# Reshaping a nanobody against the quinol monooxygenase YgiN

The target was YgiN from Pseudomonadota: MKHFMIRYRFANGTTEAWHGEIARFIAALDNDPELKGRIVYRCLKVRDDASYFHLASAADDQAVKTLQQRDFFKHYTERTRQVAEGGDVAVTPIDWIAETAAA

The starting binder was a nanobody: EVQLVESGGGLVKPGGSLRLSCAASGRTISNYAMAWFRQAPGKEREFVSAIDWDGDTDYADSVKGRFTISRDNAKNSLYLQMNSLRAEDTAVYYCAAGQYLYHSDDETLYDYWGQGTLVTVSS

Modelled complex:
């Protein structure tokens, strides 16, 4: 299982419009029969700040490669770059160290 | 924004070697896949080699065993060591980068391209 953090600062457009675009991307992931259950994607924003960080998990390398081929993902990554300050979007591999048990 | 600048091209005899460099600026690209493509006169641009975020490499069959791709994340640079050069390697070589972890030979996955550097292999 592979985990990634995506970081950027929002600079262009309105947050209302951008959050709508994020919601459409998440819906496309949920409706993709090859990716459903293989990609977990959480989009987070620092309150009262321009900073966003998204947490993504993929079942394996193939899940990531499949996502990269989707038109909706290509569009989403292009739009992320366009809304980000300076077009700067950082993707960083991360390790899942621990979590509490589900309630 | 990312800017890519290639260098190291030139005229070389068959059997010779060249090392191409690609300097990236604007932002850190160490976690993205990077690639070399080339275009010979009158031909379509073709994939040459790529290196993924995790250091895994890929090569077109025509260059395997002769070319070596590498990157130096501290210098934000990509390299192509070209050995045993042949006349058919004559082309403009392009450095490419996208926002993806894994490479593709599909050019549409790369958002940033350098201007190219000419390699001429001629006796």
């Amino acid at each position: 299982m592979k985990h990634f953090m995506i970081r950027y600062r929002f600079a262009n457009g309105t947050t209302e419009a951008w959050h709508g675009e994020i919601a459409r991307f998440i819906a496309a992931l949920d409706n993709d029969p090859e990716l459903k259950g293989r990609i977990v994607y959480r989009c987070l924003k620092v309150r009262d700040d321009a900073s966003y960080f998204h947490l993504a998990s993929a079942a394996d390398d193939q899940a990531v490669k499949t996502l990269q081929q989707r038109d909706f993902f290509k569009h989403y990554t292009e739009r992320t770059r366009q809304v980000a300050e300076g077009g700067d979007v950082a993707v960083t591999p991360i390790d899942w160290i621990a979590e509490t048990a589900a309630a | 924004e990312v800017q890519l600048v290639e260098s190291g091209g030139g005229l070389v005899k068959p059997g010779g070697s060249l090392r191409l460099s690609c300097a990236a600026s604007g932002r850190t690209i160490s976690n993205y896949a990077m690639a070399w493509f080339r275009q010979a006169p009158g031909k379509e641009r073709e994939f040459v080699s790529a290196i993924d975020w995790d250091g895994d490499t890929d090569y077109a069959d025509s260059v395997k065993g002769r070319f070596t791709i590498s990157r130096d994340n501290a210098k934000n640079s990509l390299y192509l060591q070209m050995n045993s050069l042949r006349a058919e390697d004559t082309a403009v070589y392009y450095c490419a980068a996208g926002q993806y972890l894994y490479h593709s030979d599909d050019e549409t996955l790369y958002d940033y391209w350098g201007q190219g550097t000419l390699v001429t292999v001629s006796s």

The site spanned a helical stretch of the target from Val64 to Arg81, a loop from Gly86 to Val89, and strand residues including Phe4, Val91 and Pro93. The nanobody approached it mainly through CDR3, the third of its binding loops. Residues are numbered sequentially along each chain, not by an antibody scheme.

All structures and binding outcomes here were computed, and none was measured in an assay. Each candidate was compared with the baseline, the best design up to that point, from which it was made.

## 1. Gln99 to Tyr, Tyr100 to Trp, Asp111 to His

In CDR3, Gln99 and Asp111 only grazed the target, while Tyr100 lay against target Gln68 and Phe73 and hydrogen-bonded to Thr77. The candidate ranked far higher and became the baseline.

The pose shifted. Tyr99 packed against target Thr77, Val89 and Val91 and hydrogen-bonded to the Thr77 backbone. Trp100 covered target Phe4, Gln68, Phe73 and Val91, with a hydrogen bond to Gln68. His111 hydrogen-bonded to target Thr77 and leaned on Arg81. Together, the rings probably buried more nonpolar surface while satisfying nearby polar groups.

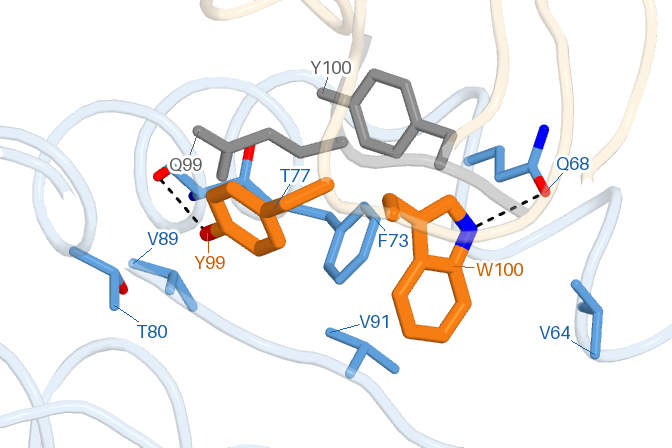
Tyr100 to Trp and Gln99 to Tyr, with old side chains gray, new ones orange, and target residues, including Gln68, Phe73 and Thr77, blue. These views use one predicted model apiece and draw its polar contacts as dashes; the text counts only contacts that most of the models share.

## 2. Tyr99 to Gly, Trp100 to Leu, Tyr102 to Glu

Tyr99 and Trp100 both touched target Val91, and Tyr102 rested on target Phe4 and Val64. Predicted binding was much weaker, and no reliable pose emerged. Removing three aromatic rings probably stripped away the hydrophobic center of the interface.

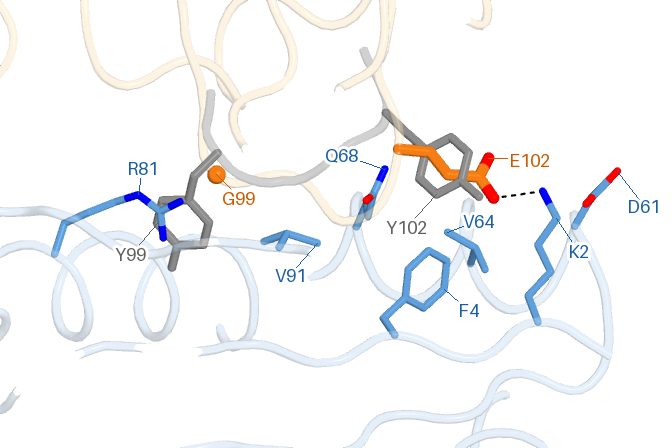
Tyr102 to Glu and Tyr99 to Gly, with target Phe4, Val64 and Val91.

## 3. Asn31 to Gly, His111 to Glu

Asn31, in CDR1, hydrogen-bonded to the backbone of target Val91, and His111 engaged target Thr77 and Arg81. This pair ranked far lower.

Glu111 formed a salt bridge with target Arg81, but the pose moved. Binder Arg27 lost its salt bridge to target Asp88 and approached the like-charged Arg81, while binder Tyr99 lost its hydrogen bond. One new ion pair apparently could not repay those costs.

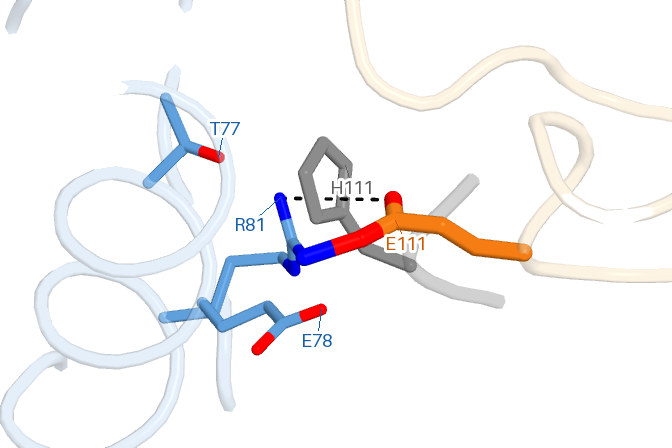
His111 to Glu, with target Thr77, Glu78 and Arg81.

## 4. Asp58 to Glu, Thr108 to Ser

Asp58, in CDR2, had no lasting contact with the target, and Thr108, in CDR3, just brushed target Lys74. The candidate was predicted to bind more tightly, and both mutations were carried forward.

Ser108 packed against target Lys74, while Glu58 still had no steady partner. The smaller serine may have allowed a closer fit, although the two mutations were not tested separately.

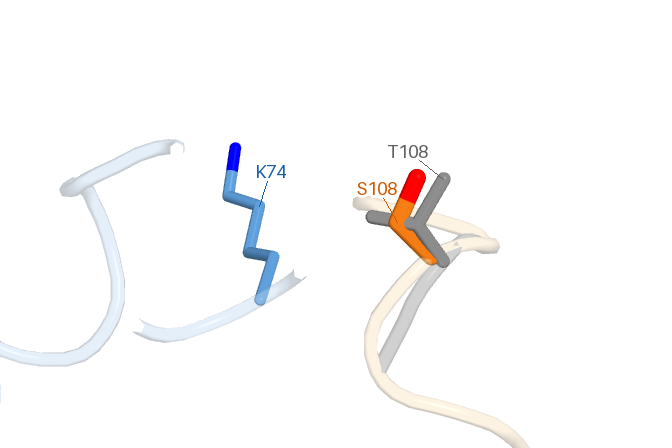
Thr108 to Ser, with target Lys74.

## 5. Tyr99 to Met, Tyr112 to Lys

Tyr99 sat against target Thr77, Val89 and Val91. Tyr112, at the end of CDR3, lay on target Arg81 and hydrogen-bonded to the Gly87 backbone. A much weaker binder was expected, and its placement was uncertain. Neither replacement offered a ring or hydroxyl, and lysine may have been repelled by target Arg81.

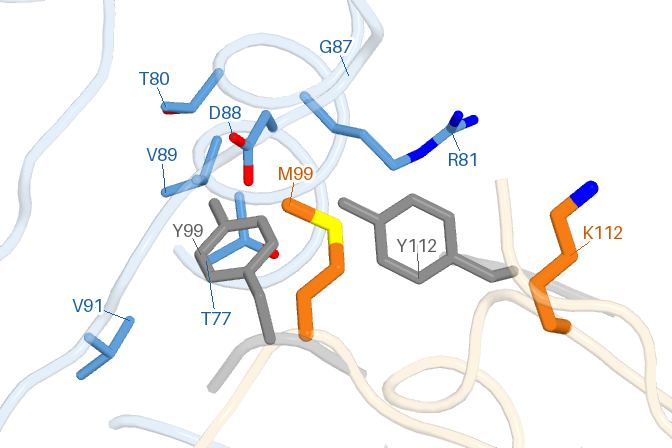
Tyr99 to Met and Tyr112 to Lys, with target Thr77, Arg81 and Gly87.

## 6. Leu101 to Val, His103 to Phe

In CDR3, Leu101 covered target Phe4, Val91 and Pro93, and the His103 backbone hydrogen-bonded to target Gln68. The candidate ranked far below the baseline.

Both new residues merely skimmed target Gln68, and binder Ser108 left target Lys74, though some packing was gained elsewhere. Valine, one carbon shorter than leucine, probably could not reach the hydrophobic strand surface, but Phe103 may also have contributed.

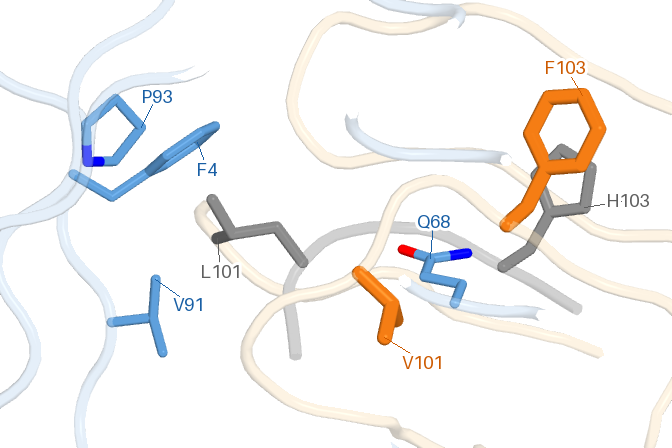
Leu101 to Val and His103 to Phe, with target Phe4, Gln68, Val91 and Pro93.

## 7. Tyr99 to Leu, Leu101 to Ile, Tyr102 to Leu, Leu109 to Phe

The first three residues covered the patch around target Phe4 and Val91, while Leu109 touched target Gln68, Phe73 and Lys74. The design was predicted to bind far more weakly and had no dependable pose. Every replacement was hydrophobic, which suggested that side-chain shape mattered as well as greasiness.

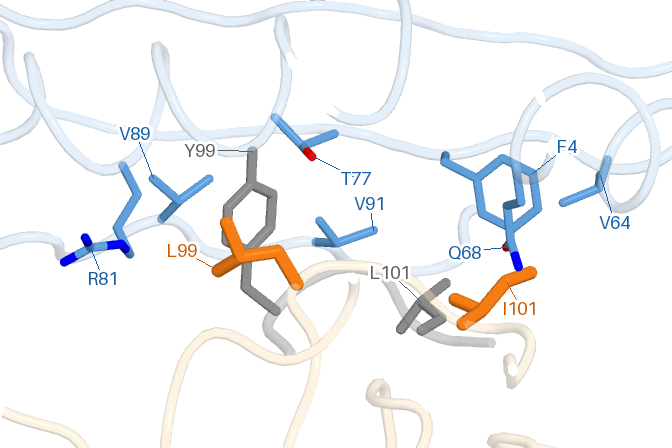
Tyr99 to Leu and Leu101 to Ile, with target Phe4, Thr77 and Val91.

## 8. Tyr99 to Gly, Trp100 to Leu, Asp106 to Glu, His111 to Gly

Tyr99 and His111 held target Thr77, Trp100 lay on target Phe73, and Asp106 formed a salt bridge with target Lys74. This combination ranked much lower and could not be placed reliably. Glutamate preserved the charge, so the three missing rings seemed the likelier cause.

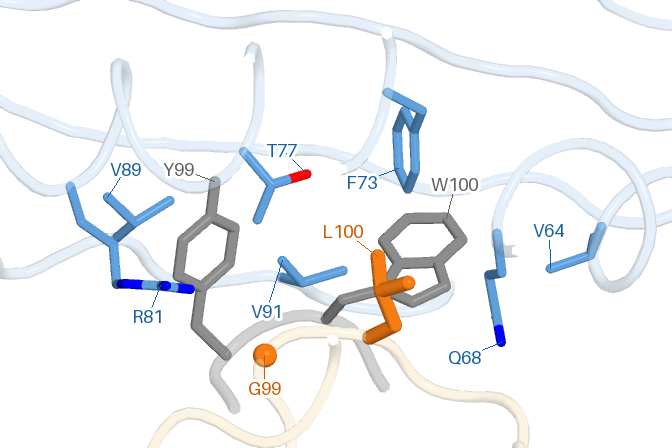
Trp100 to Leu and Tyr99 to Gly, with target Gln68, Phe73 and Thr77.

## 9. Arg27 to Trp, Tyr99 to His, Leu101 to Ile

Arg27, in CDR1, paired with target Asp88, while Tyr99 and Leu101 shared target Val91. Modelled binding weakened greatly, leaving the pose unresolved. Tryptophan could not supply the salt bridge, and the smaller ring and altered branching may have loosened the packing.

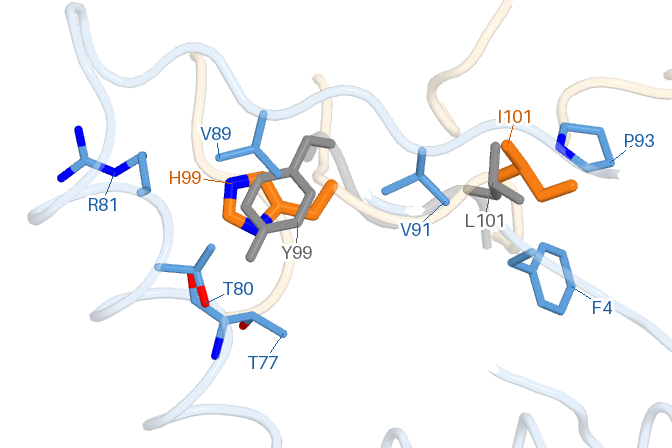
Tyr99 to His and Leu101 to Ile, with target Phe4, Val91 and Pro93.

## 10. Asn31 to Tyr, Tyr99 to Gln, His111 to Asp

Asn31 hydrogen-bonded to target Val91, and Tyr99 and His111 to target Thr77. The candidate ranked far lower, without a trustworthy pose. Two mutations restored starting residues that had made little contact, which plausibly undid part of the first gain. The role of Tyr31 was unclear.

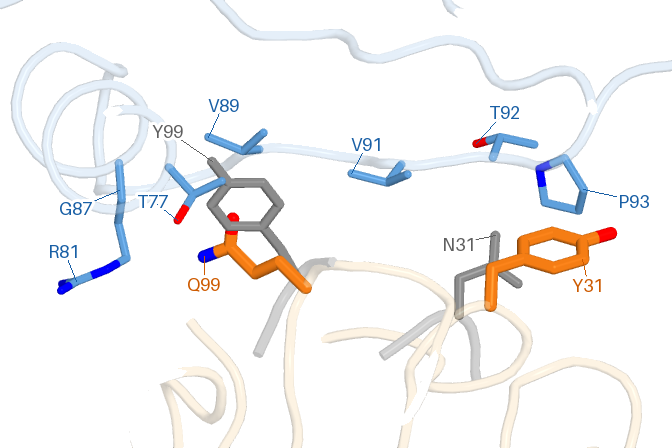
Tyr99 to Gln and Asn31 to Tyr, with target Thr77, Val91 and Thr92.

## 11. Tyr99 to Lys, Trp100 to Val, Asp106 to Ser

The two aromatic residues met at target Val91, and Asp106 paired with target Lys74. This was expected to be a far weaker binder, and no clear pose was found. It probably suffered from placing a charge on nonpolar surface, shrinking a central side chain and removing a salt bridge.

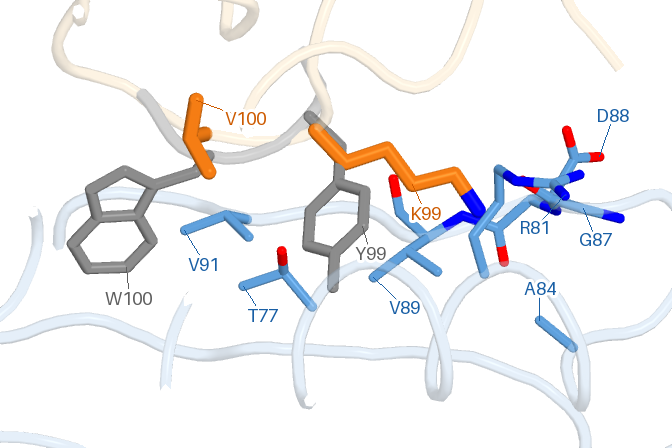
Tyr99 to Lys and Trp100 to Val, overlaid on the baseline pose, with target Thr77, Val89 and Val91.

## 12. Trp100 to Ile, His103 to Thr, His111 to Tyr, Tyr112 to Lys

Trp100 and the His103 backbone hydrogen-bonded to target Gln68, while His111 and Tyr112 packed against target Arg81. The design ranked much lower, with its orientation in doubt. Isoleucine probably could not fill the space of tryptophan, and lysine again risked repulsion from target Arg81.

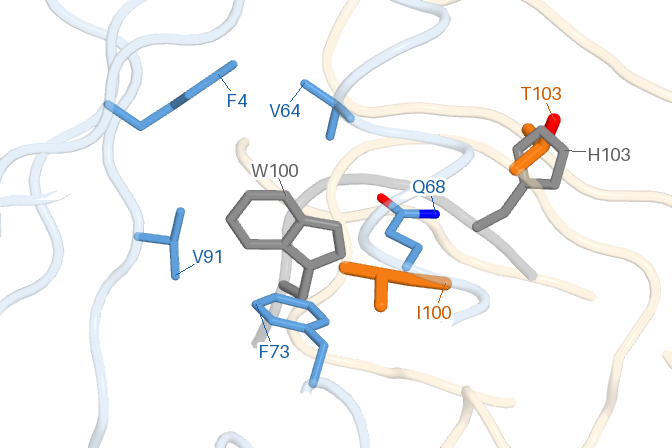
Trp100 to Ile and His103 to Thr, with target Phe4, Gln68 and Phe73.

## 13. Ser30 to Arg, Asn31 to Arg, Gly98 to Ser, His103 to Arg

Ser30 and Gly98 made no persistent target contacts. Asn31 hydrogen-bonded to the backbone of target Val91, and His103 used its own backbone to reach target Gln68. The candidate ranked higher, and all four mutations entered the baseline.

Arg31 packed against target Thr92 and hydrogen-bonded to it. Arg103 kept the backbone bond, and Arg30 and Ser98 found no steady partners. Binder Tyr32 lost its hydrogen bond to target Val89, and binder Leu109 its contact with target Lys74. Arginine's reach at position 31 may have helped, but these mixed changes did not fully explain the gain.

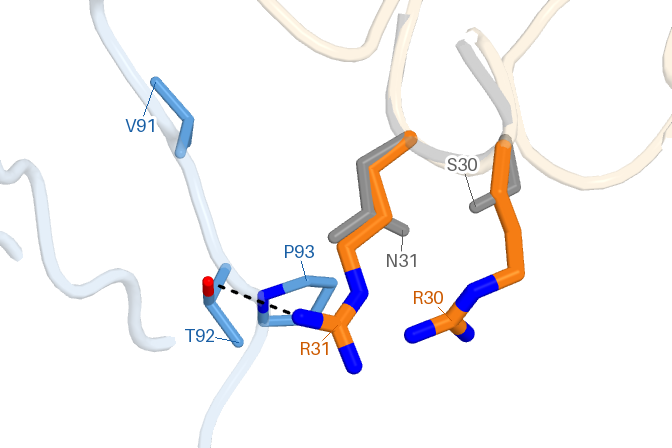
Asn31 to Arg and Ser30 to Arg, with target Val91, Thr92 and Pro93.

## 14. Tyr32 to Pro, Asp106 to Glu, Leu109 to Arg

Tyr32 now only grazed target Val89, Asp106 paired with target Lys74, and Leu109 rested on target Gln68 and Phe73. Binding was predicted to be far weaker, with no convincing pose. Proline may have distorted CDR1, and arginine may have brought a positive charge too close to target Lys74.

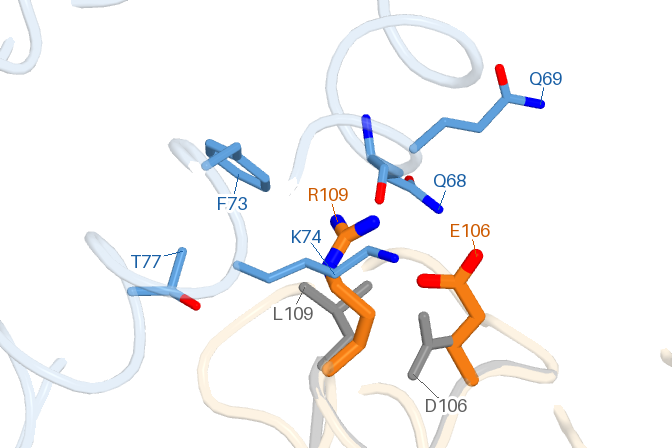
Leu109 to Arg and Asp106 to Glu, overlaid on the baseline pose, with target Gln68, Phe73 and Lys74.

## 15. Tyr99 to Gly, His111 to Gly

Both residues packed against target Thr77 and hydrogen-bonded to it. Without their side chains, the design ranked far lower and lacked a settled pose. Trp100 apparently could not compensate, and the glycines may also have made CDR3 too flexible.

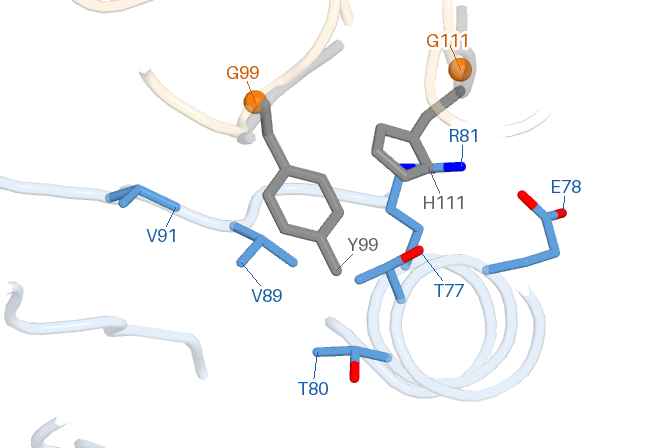
Tyr99 to Gly and His111 to Gly, with target Thr77, Arg81 and Val89.

## 16. Tyr99 to Gln, Trp100 to Tyr, Ser108 to Thr

Tyr99 and Trp100 bridged the target's helical stretch and Val91, and Ser108 touched target Lys74. Restoring the starting residues gave much weaker predicted binding and an uncertain pose. That fitted the earlier gains, though the contacts did not explain why the starting design could be placed with these same residues.

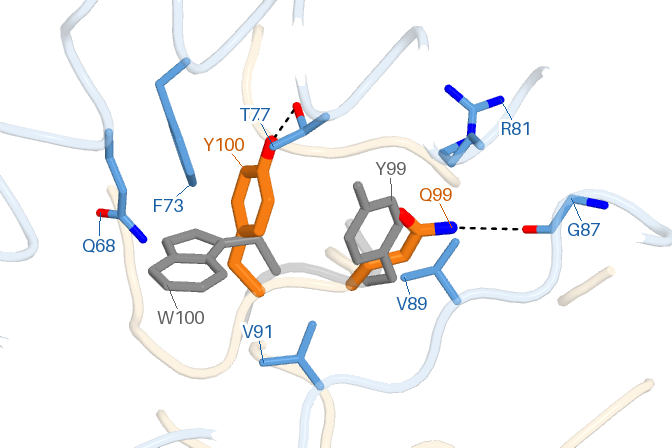
Trp100 to Tyr and Tyr99 to Gln, with target Gln68, Phe73 and Val91.

## 17. Tyr99 to Phe, Leu101 to Thr, Tyr112 to Leu

The tyrosines hydrogen-bonded to the target backbone at Thr77 and Gly87, and Leu101 lay on target Phe4, Val91 and Pro93. The candidate ranked much lower, and its contacts could not be assigned. Losing both tyrosine hydroxyls may have mattered, as may putting a small polar residue on a nonpolar patch.

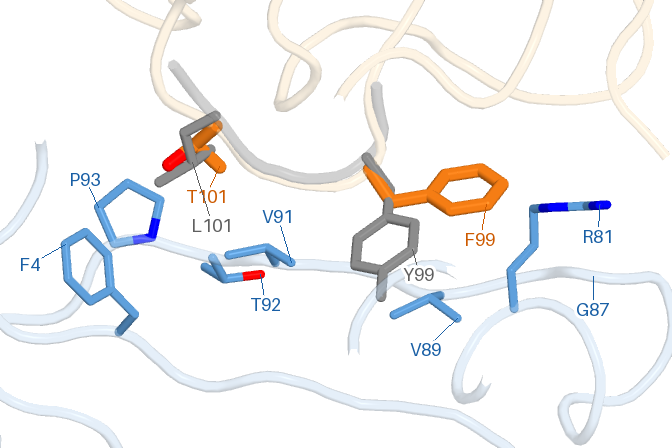
Tyr99 to Phe and Leu101 to Thr, with target Phe4, Val89 and Pro93.

## 18. Arg31 to Leu, Tyr99 to Asp, Tyr112 to Asp

Arg31 engaged target Thr92, Tyr99 covered target Thr77, Val89 and Val91, and Tyr112 lay on target Arg81. The result was expected to be a far weaker binder.

Asp112 formed a salt bridge with target Arg81, but Leu31 and Asp99 made only glancing contact, and binder Leu101 slipped off target Phe4. As in candidate 3, pairing with that arginine seemed not to offset the accompanying losses.

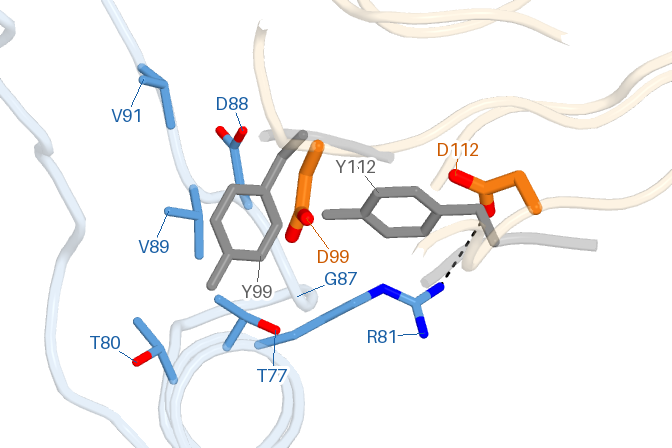
Tyr99 to Asp and Tyr112 to Asp, with target Arg81, Val89 and Val91.

## 19. Arg31 to Gly, Tyr99 to Asn, Trp100 to Phe, Leu101 to Ile

Arg31 touched target Thr92, and the three CDR3 residues converged on target Val91. This candidate ranked far lower, with no secure placement. The smaller or differently branched side chains probably left the patch poorly covered.

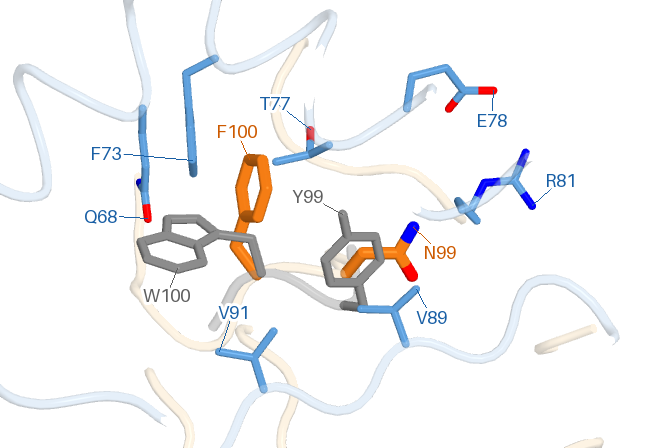
Trp100 to Phe and Tyr99 to Asn, with target Phe73, Thr77 and Val91.

## What the target wants from a binder

Candidate 13 was the best overall, combining its own mutations with those of candidates 1 and 4. It ranked far above the start and had a confidently predicted interface.

Its sequence was: EVQLVESGGGLVKPGGSLRLSCAASGRTIRRYAMAWFRQAPGKEREFVSAIDWDGDTEYADSVKGRFTISRDNAKNSLYLQMNSLRAEDTAVYYCAASYWLYRSDDESLYHYWGQGTLVTVSS

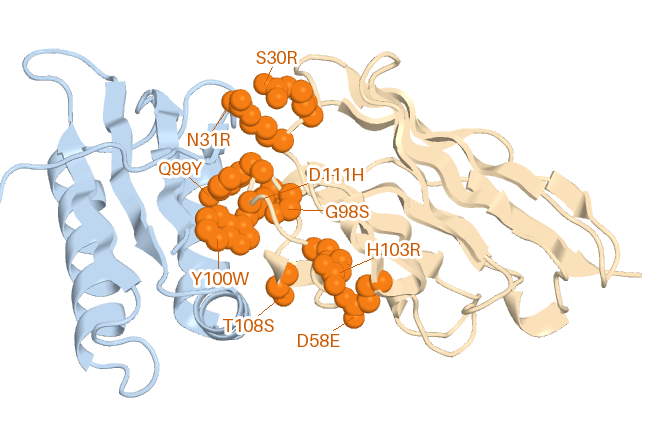
The final complex, with the target pale blue, the binder pale orange, and side chains that differ from the start as orange spheres.

The predictions favored a CDR3 core of Tyr99, Trp100, Leu101 and Tyr102 over target Phe4, Val64, Phe73, Val89, Val91 and Pro93. That meant large rings able to hydrogen-bond at binder positions 99 and 100, leucine's reach at 101, and another ring at 102. Mutations always came in groups, so these individual preferences remained inferences.

Around the core, the favored binder set the polar rings of His111 and Tyr112 against target Arg81, acidic Asp106 and small Ser108 against target Lys74, and nonpolar Leu109 against target Phe73. Its long Arg27 and Arg31 side chains reached target Asp88 and Thr92, while position 103 contributed through its backbone.

The predictions disfavored combinations that shrank or charged the core, put beta-branched residues at binder position 101, or traded ring packing for a salt bridge to target Arg81.